Designing a nanobody against a bacterial Nif11 family protein

The target is a small bacterial protein of the Nif11 family, and its sequence may represent one domain of a larger whole.

Target sequence: MSQVEIERFLGRCITDADFRVRAATSLDSACYGEGFTLSNEEKSFLRQVDYSQFRSLAEALDDSIRRR

The site is mostly helical. It includes a stretch from Gln3 to Thr15, which carries the acidic Glu7, and a region from Glu41 to Asp62, where greasy side chains such as Phe45, Val49 and Phe54 lie among polar ones.

The binder is a 126-residue nanobody with three binding loops, CDR1, CDR2 and CDR3, on a supporting framework. Residues are numbered sequentially along each chain, without an antibody numbering scheme.

Starting binder: QVQLVESGGGSVQAGGSLRLSCAASGNIDSPYLAGWFRQAPGKEREGVAALLAYSGIAYYADSVKGRFTVSLDNAKNTVYLQMNSLKPEDTALYYCAALILTSDSSGRRRRLYFYWGQGTQVTVSA

Computed backbone of the complex, before any changes:
């Protein structure tokens, strides 16, 4: 199911700040060797994400999670 | 176009409980991620909780773990934040945010976009 893979990608973005930065720079580079099975359509959706807004959400949770 | 509307805020004594709701309406194909932020006056906004809509995996700030629970009712496109054992430091304006796949009016273009609510006030008195 395509939503499962998109959610796995988003979960990685929440918990891994380096991955999140790579995804904002180049989605294909972020996915390479990571075992994601995303279609071209799904990748096009993830490229549309405003990563400045996504970073705002994920960074707040990531910083809190990571500090323990 | 999607709108998020929060409700359930209010005033409560320390130790009390509130349940916030965030109802999404509009041309929604699929929700992917929903979350809650809060901001107290003079402080930076901080994340509270997030939920992956299909897998059900939840993430929480350490300051609320064990007290707050995020959940989603997909049939109603509504995300909830159950807040138990409230403390005065939980006083803040609470915002919901969601990453939602939407279609334009023609159905021709779909986008995965963040939407934000206007916020609902939670006040916890000692």
């Amino acid at each position: 199911m395509s939503q499962v893979e998109i959610e796995r990608f988003l979960g990685r973005c929440i918990t891994d700040a380096d991955f999140r930065v790579r995804a904002a720079t180049s989605l294909d580079s972020a996915c390479y060797g990571e075992g994601f099975t995303l279609s071209n359509e799904e990748k096009s959706f993830l490229r549309q994400v405003d990563y400045s807004q996504f970073r705002s959400l994920a960074e707040a949770l990531d910083d809190s999670i990571r500090r323990r | 176009q999607v709108q998020l509307v929060e409700s359930g805020g209010g005033s409560v004594q320390a130790g009390g409980s509130l349940r916030l709701s965030c109802a999404a309406s509009g041309n929604i194909d699929s929700p992917y991620l929903a979350g809650w932020f809060r901001q107290a006056p003079g402080k930076e906004r901080e994340g509270v909780a997030a939920l992956l809509a299909y897998s059900g995996i939840a993430y929480y700030a350490d300051s609320v773990k064990g007290r707050f629970t995020v959940s989603l009712d997909n049939a109603k496109n509504t995300v909830y934040l159950q807040m138990n054992s409230l403390k005065p430091e939980d006083t803040a304006l609470y915002y919901c945010a969601a990453l939602i796949l939407t279609s334009d009016s023609s159905g021709r273009r779909r986008r995965l976009y963040f939407y934000w609510g206007q916020g609902t006030q939670v006040t916890v008195s000692a």

All structures and binding effects described here are inferred by computation, and none has been observed experimentally. Substitutions are always in the binder. Each mutant is compared with the template, the best design so far, which changes only when a mutant beats it.

Is a mutant with L52I, A53K, Y54K and R110N expected to keep, gain or lose binding? It is likely to lose a great deal. In the template, CDR2 residues 52 to 54 gather around the target's Glu7, and Arg110 in CDR3 forms a salt bridge with the target's Glu41. The mutant cannot be placed reliably on the target, so its contacts are unknown and no single substitution can be blamed.

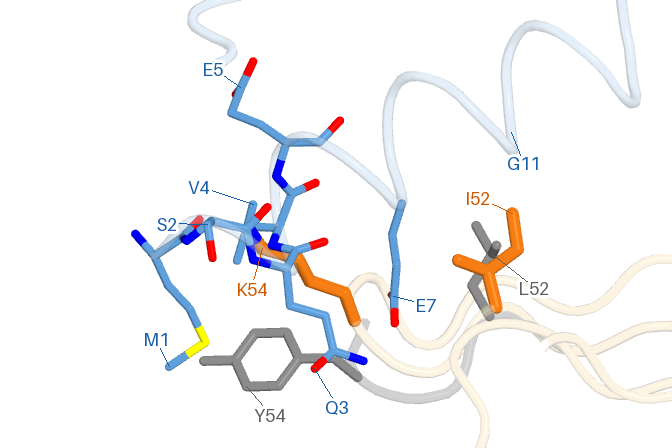
Y54K and L52I, laid onto the template's pose near the target's Gln3, Val4 and Glu7, with old side chains gray, new ones orange and target residues blue. Each close-up shows one of several predicted models, with close polar atoms joined by dashes; the discussion ignores those that don't recur across predictions.

Do Y32F and Y54K improve, impair or maintain binding? They likely maintain it, and the template stays. In CDR1, Phe32 still rests against the target's Gln3 and Ile6, though it loses Leu10. Lys54 does what tyrosine did, lying against the target's Gln3 and Val4 and hydrogen bonding to Glu7 through its backbone. Lysine's long carbon stem may be an adequate substitute for the ring.

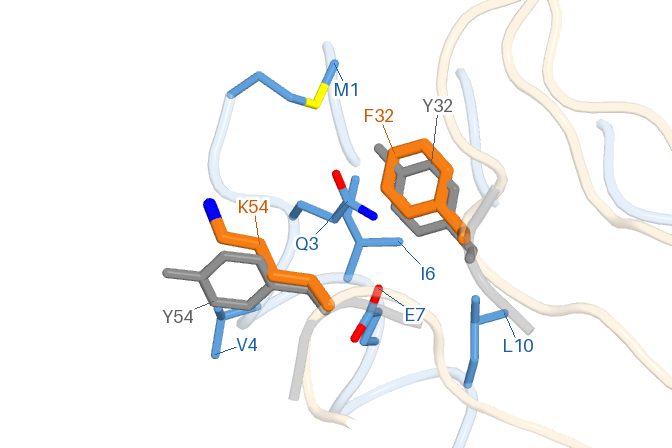
Y32F and Y54K beside the target's Gln3, Val4, Ile6, Glu7 and Leu10.

How do Y32R and R111Q alter the way the binder recognises the target? Predicted recognition worsens. Tyr32 lies against the target's Gln3, Ile6 and Leu10, whereas arginine only grazes the area, and the binder's Pro31 loses its backbone hydrogen bond to Gln3. In CDR3, residue 111 just brushes the target's Gln48 before and after, so the lost ring is the likelier cause.

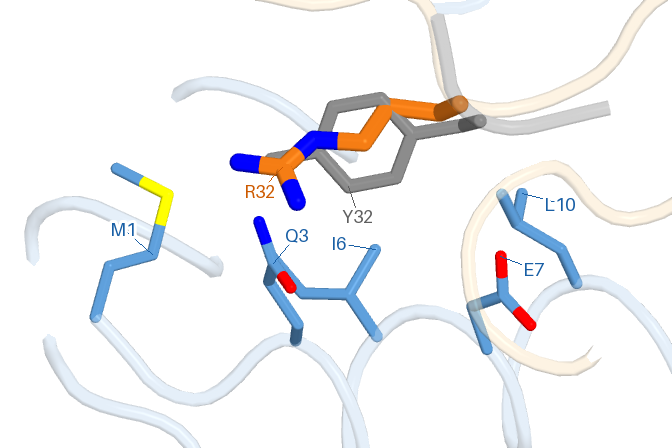
Y32R near the target's Gln3, Ile6, Glu7 and Leu10.

How does a mutant with Y32R and R110H compare with the template in affinity? It is predicted to fall short. Arg32 again makes only glancing contacts, and the backbone bond to the target's Gln3 again disappears. His110 stays against the target's Phe45 but, being shorter and usually uncharged, forms no salt bridge to Glu41. Either loss could contribute.

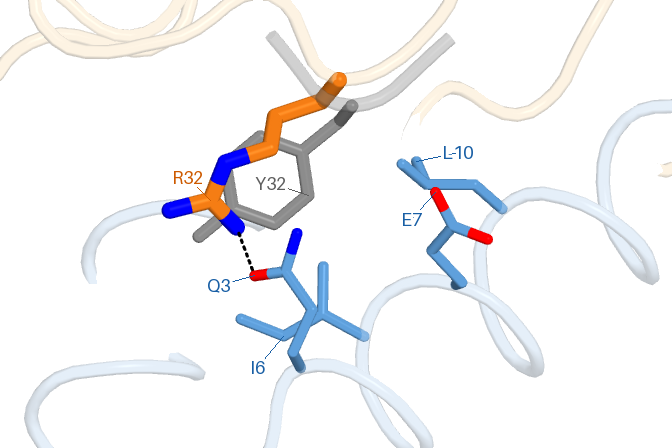
Y32R with the target's Gln3, Ile6, Glu7 and Leu10.

Should we expect Y32F with F114Y to keep, gain or lose binding? The pair is likely to lose binding. Phe32 retains tyrosine's partners, and Tyr114 in CDR3 meets the target's Val49, Gln53 and Phe54 just as phenylalanine did. The contacts do not explain the decline, although a hydroxyl buried without a partner could carry a cost.

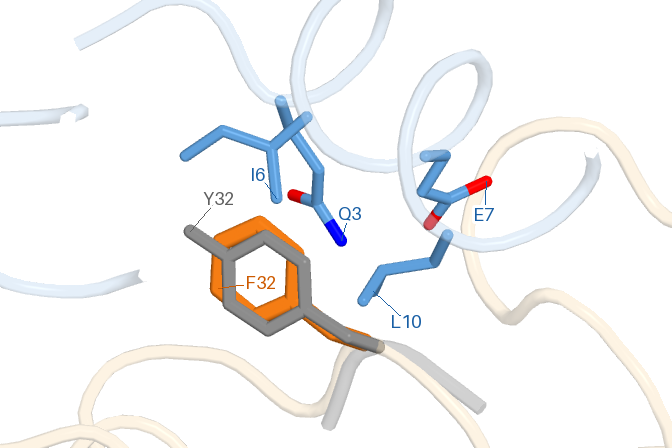
Y32F among the target's Gln3, Ile6, Glu7 and Leu10.

What is your estimate for L52K with Y59F, both in CDR2? They likely impair binding severely. Lys52 stays against the target's Glu7 and adds a hydrogen bond to its backbone, but forms no salt bridge. Phe59 keeps the target's Ile14 and Thr15 and loses Ile65. Placing a charge in a sheltered spot may cost more than the new bond repays, though the missing tyrosine hydroxyl could also matter.

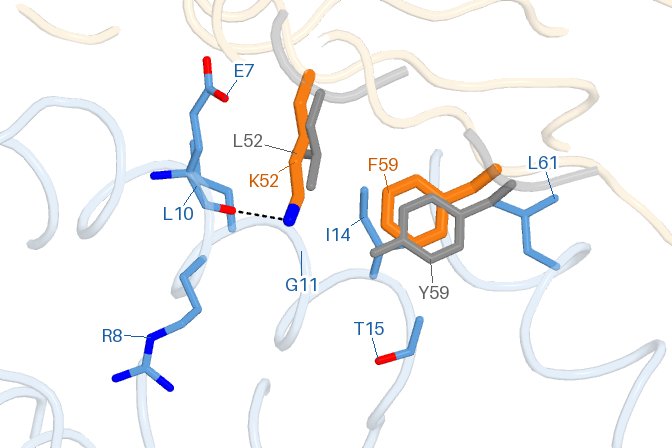
Y59F and L52K near the target's Glu7, Gly11, Ile14 and Thr15.

What happens to recognition with Y32S, L52I, Y59S and F114I? It is predicted to worsen sharply, and the binder adopts a different pose. Ser32 trades the target's Gln3, Ile6 and Leu10 for Glu7, Ile52 extends to the target's Arg8, Ser59 gives up Ile14, and Ile114 gives up Val49. Removing several aromatic rings at once probably takes away the broad surfaces that hold the original orientation.

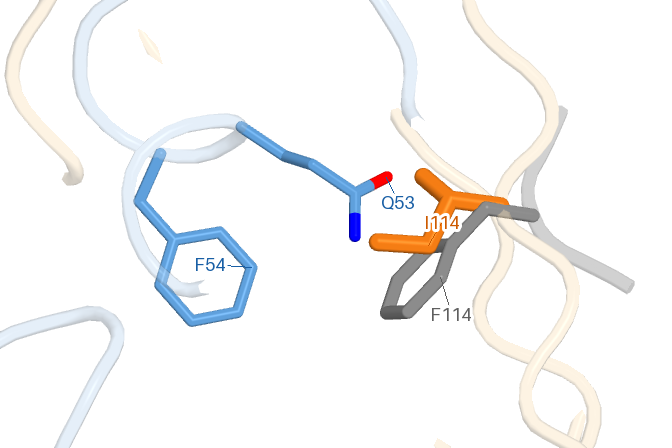
F114I by the target's Gln53 and Phe54, with the old binder laid onto the new pose.

Where does a mutant with Y32F and F114W stand against the template? It outperforms it in predicted affinity and becomes the new template. Phe32 keeps the same partners. Trp114 retains the target's Gln53 and Phe54, exchanges Val49 for Asp50, and hydrogen bonds to the Asp50 backbone. The binder's framework Gly47 also gains a backbone bond with the target's Ser56. The earlier Y32F and F114Y mutant differs only at 114, so tryptophan is favored over tyrosine here, plausibly because its larger ring carries a well-placed NH donor.

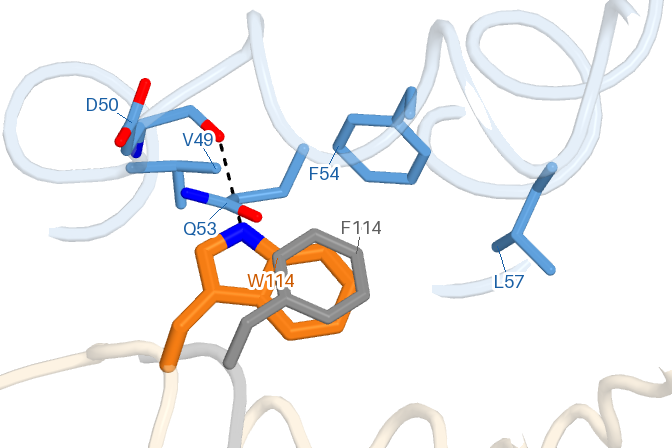
F114W beside the target's Val49, Asp50, Gln53 and Phe54.

Is binding kept, gained or lost with F32S and S55Y? Much of it is likely lost. Serine is too small to replace the ring at 32 and only skims the target's Gln3, Ile6 and Leu10. In CDR2, Tyr55 spreads over the target's Val4, Glu7 and Arg8 and bonds to the Val4 backbone, but gives up serine's side-chain hydrogen bond to Glu7. The added surface apparently cannot cover these losses.

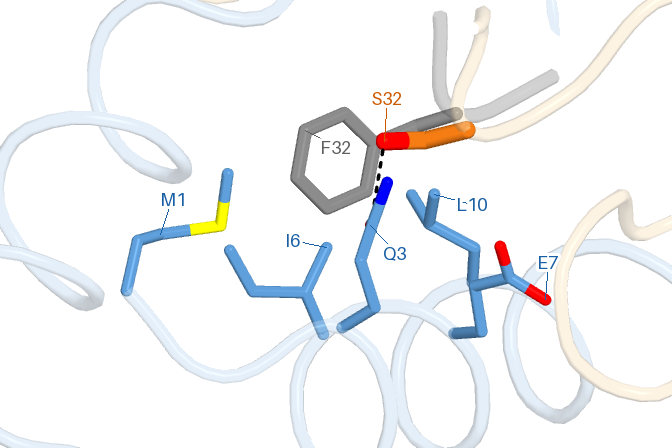
F32S near the target's Gln3, Ile6 and Leu10.

Would S30I, A53G and W114F improve, impair or maintain binding? They likely impair it greatly. Ser30 in CDR1 grazes the target's Gln3, while Ile30 finds no lasting partner here. Gly53 keeps the backbone bond to the target's Glu7, though glycine may loosen the loop. Phe114 regains the target's Val49 but cannot bond to Asp50. Backbone bonds to the target's Gln3 and Ser56 also vanish, as does the salt bridge from framework Lys65 to the target's Asp62.

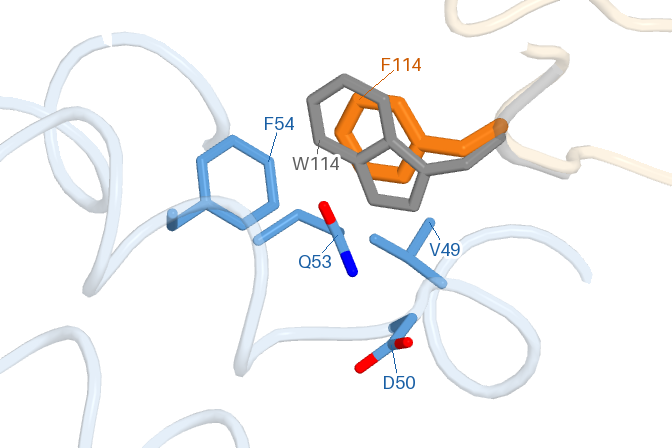
W114F among the target's Val49, Asp50, Gln53 and Phe54.

How do S30I, Y54K and S55T change recognition? Predicted recognition improves, and all three pass into the template. This time Ile30 settles against the target's Gln3, and Lys54 preserves tyrosine's contacts. Thr55 keeps both the backbone and side-chain bonds to the target's Glu7 while adding contact with Val4. Threonine offers serine's hydroxyl plus a methyl group, which seems to suit an acid beside a greasy residue, though its share of the gain is not isolated.

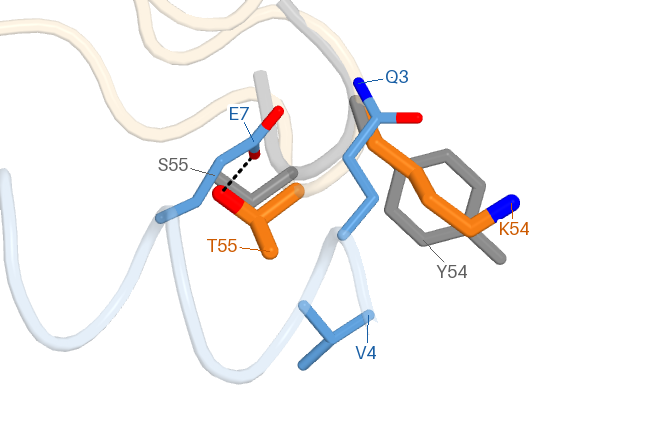
Y54K and S55T facing the target's Gln3, Val4 and Glu7.

How does the affinity of a mutant with A53M, L99P and L101V compare with the template's? It is predicted to fall far short, and no dependable binding pose emerges. In the template's CDR3, Leu99 meets the target's Leu10 and Val49, and Leu101 meets Phe45. Proline may distort that loop, valine has less reach, and methionine may crowd the CDR2 backbone near the target's Glu7, but these possibilities cannot be separated.

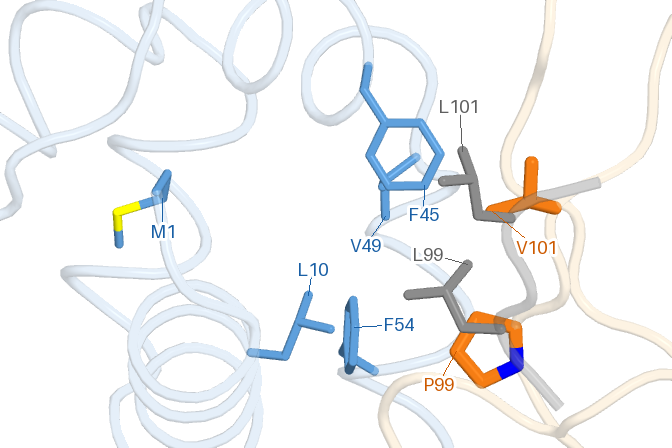
L99P and L101V with the target's Leu10, Phe45, Val49 and Phe54.

Is a mutant with T55Y and R111Q expected to keep, gain or lose binding? It is likely to lose binding. Residue 111 remains marginal to the target's Gln48. Tyr55 adds contact with the target's Arg8 but again lacks the side-chain bond to Glu7, which suggests that a hydroxyl close to the backbone is worth more here than bulk.

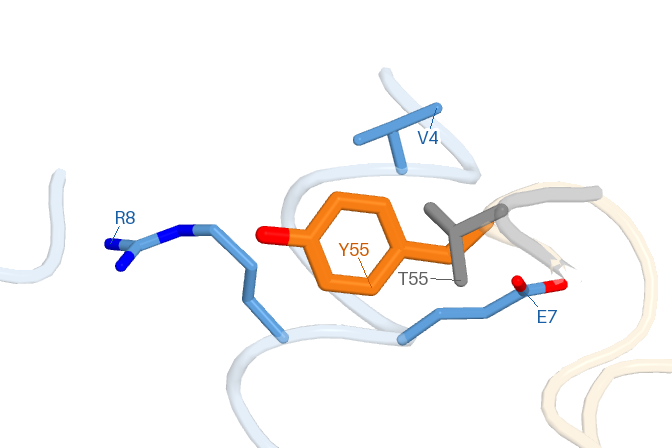
T55Y next to the target's Val4, Glu7 and Arg8.

What would you estimate for I30L, Y59R, R110T and L112I? They likely impair binding heavily. Leu30 has only a light touch on the target's Gln3, and Arg59 keeps Thr15 but leaves Ile14. Thr110 cannot bridge to the target's Glu41, and Ile112 in CDR3 keeps Phe45 and Val49 but drops the backbone bond to Gln48. The binder's Lys65 also loses its salt bridge, so the damage is probably shared.

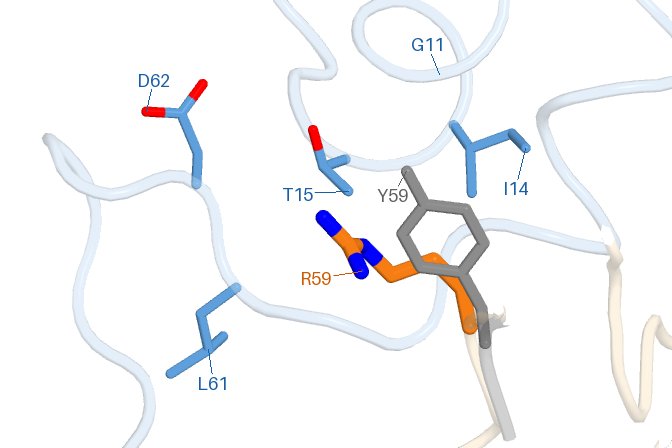
Y59R near the target's Ile14, Thr15, Leu61 and Asp62.

How is recognition affected by I30V, L33V and T55N? It is predicted to worsen. Both CDR1 side chains shorten: Val30 scarcely reaches the target's Gln3, and Val33 contacts Leu10 in place of Ile14 and Phe54. Asn55 keeps only the backbone bond to the target's Glu7, so polarity alone seems not to replace threonine. The salt bridge from the binder's Arg110 is lost as well.

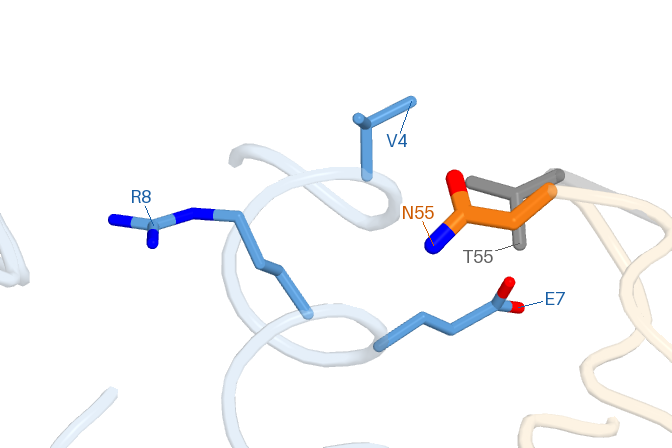
T55N beside the target's Val4, Glu7 and Arg8.

How does a mutant with P31I, A58P, T102A and Y113Q measure up to the template? It outperforms it in predicted affinity, and all four substitutions are carried forward. Ile31 keeps proline's backbone bond to the target's Gln3. Residues 58 in CDR2 and 102 in CDR3 have no lasting target contact before or after, and Gln113 gives up tyrosine's contact with the target's Gln48. The contacts leave this gain unexplained, though loop shape may play a part.

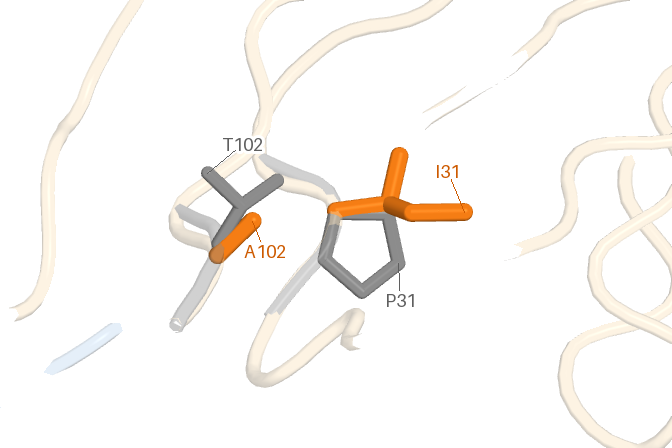
P31I and T102A, with no target residue close enough to be drawn.

Do I31A, K54R, Y59K and L101M keep, gain or lose binding? They are likely to lose a large part of it. Ala31 preserves the backbone bond to the target's Gln3, and Met101 keeps Phe45 while adding Met1. However, Arg54 loses the target's Val4, and Lys59 loses Ile14 and Leu61. The nearby framework also gives up its bonds to the target's Ala60 and Asp62. As with arginine, a charged chain at 59 seems a poor replacement for the ring.

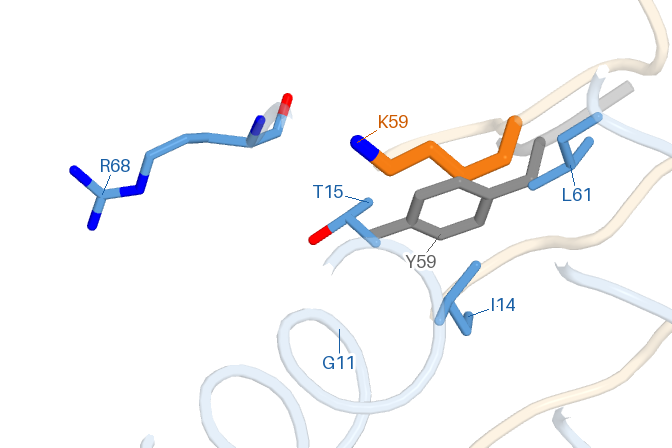
Y59K near the target's Ile14, Thr15 and Leu61.

Will F32S, L33V, R110K and L112V improve, impair or maintain binding? They likely impair it. Ser32 makes only faint contacts, Val33 again leaves the target's Ile14 and Phe54, and Val112 loses Leu46 and Val49. Lys110 is still positive but forms no salt bridge with the target's Glu41 and leaves Phe45, suggesting that arginine's reach and flat tip matter along with its charge.

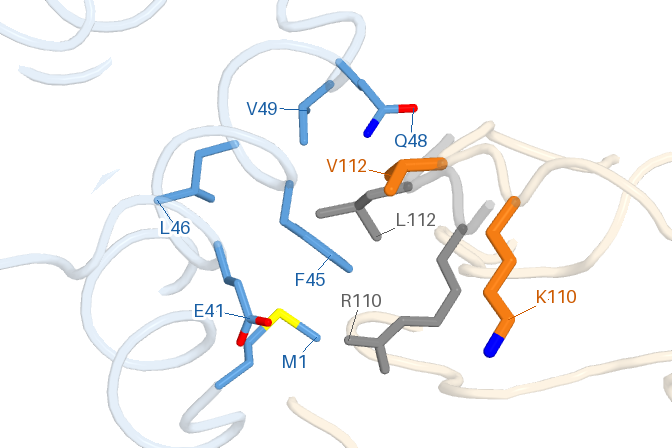
L112V and R110K by the target's Glu41, Phe45, Leu46, Gln48 and Val49.

The best design overall is therefore the template that emerged with P31I, A58P, T102A and Y113Q, and it also carries S30I, Y32F, Y54K, S55T and F114W. Its interface is modelled with confidence, and it is predicted to bind far better than the starting nanobody.

Final binder: QVQLVESGGGSVQAGGSLRLSCAASGNIDIIFLAGWFRQAPGKEREGVAALLAKTGIPYYADSVKGRFTVSLDNAKNTVYLQMNSLKPEDTALYYCAALILASDSSGRRRRLQWYWGQGTQVTVSA

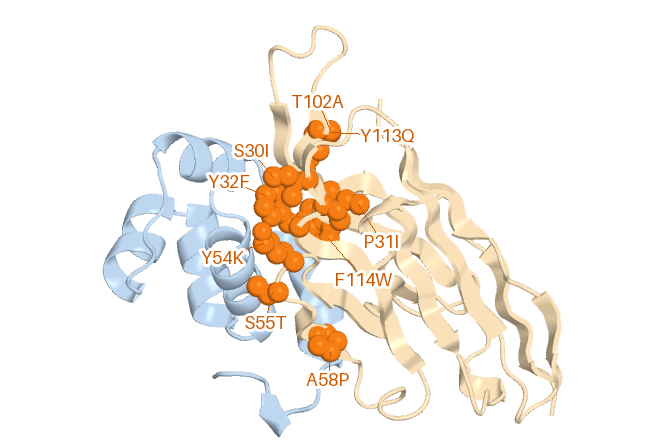
The final complex, with the target pale blue, the binder pale orange and side chains that differ from the start as orange spheres.

What does this target want from a binder? Because the substitutions come in groups, the lessons are inferences. Along the target's first helix, the predictions favor an aromatic ring at binder position 32 against Gln3, Ile6 and Leu10, and leucine at 33 to reach Ile14 and Phe54. Around the target's Glu7, they favor Leu52, backbone bonds from residues 53 to 55, and a small hydroxyl side chain at 55, with threonine in the best design. Position 54 accepts tyrosine or lysine, while Tyr59 covers the target's Ile14, Thr15 and Leu61.

In CDR3, the predictions favor leucines at 99, 101 and 112 over the greasy surface around the target's Phe45 and Val49, arginine at 110 for Glu41, and tryptophan at 114 for the Asp50 backbone. They also favor preserving the framework's bonds to the target's Ser56, Ala60 and Asp62. They disfavor small or charged residues at 32, any tested replacement of Tyr59 or Arg110, shortened leucines, tyrosine at 55 or 114, and lysine at 52, even with an acidic neighbour close by.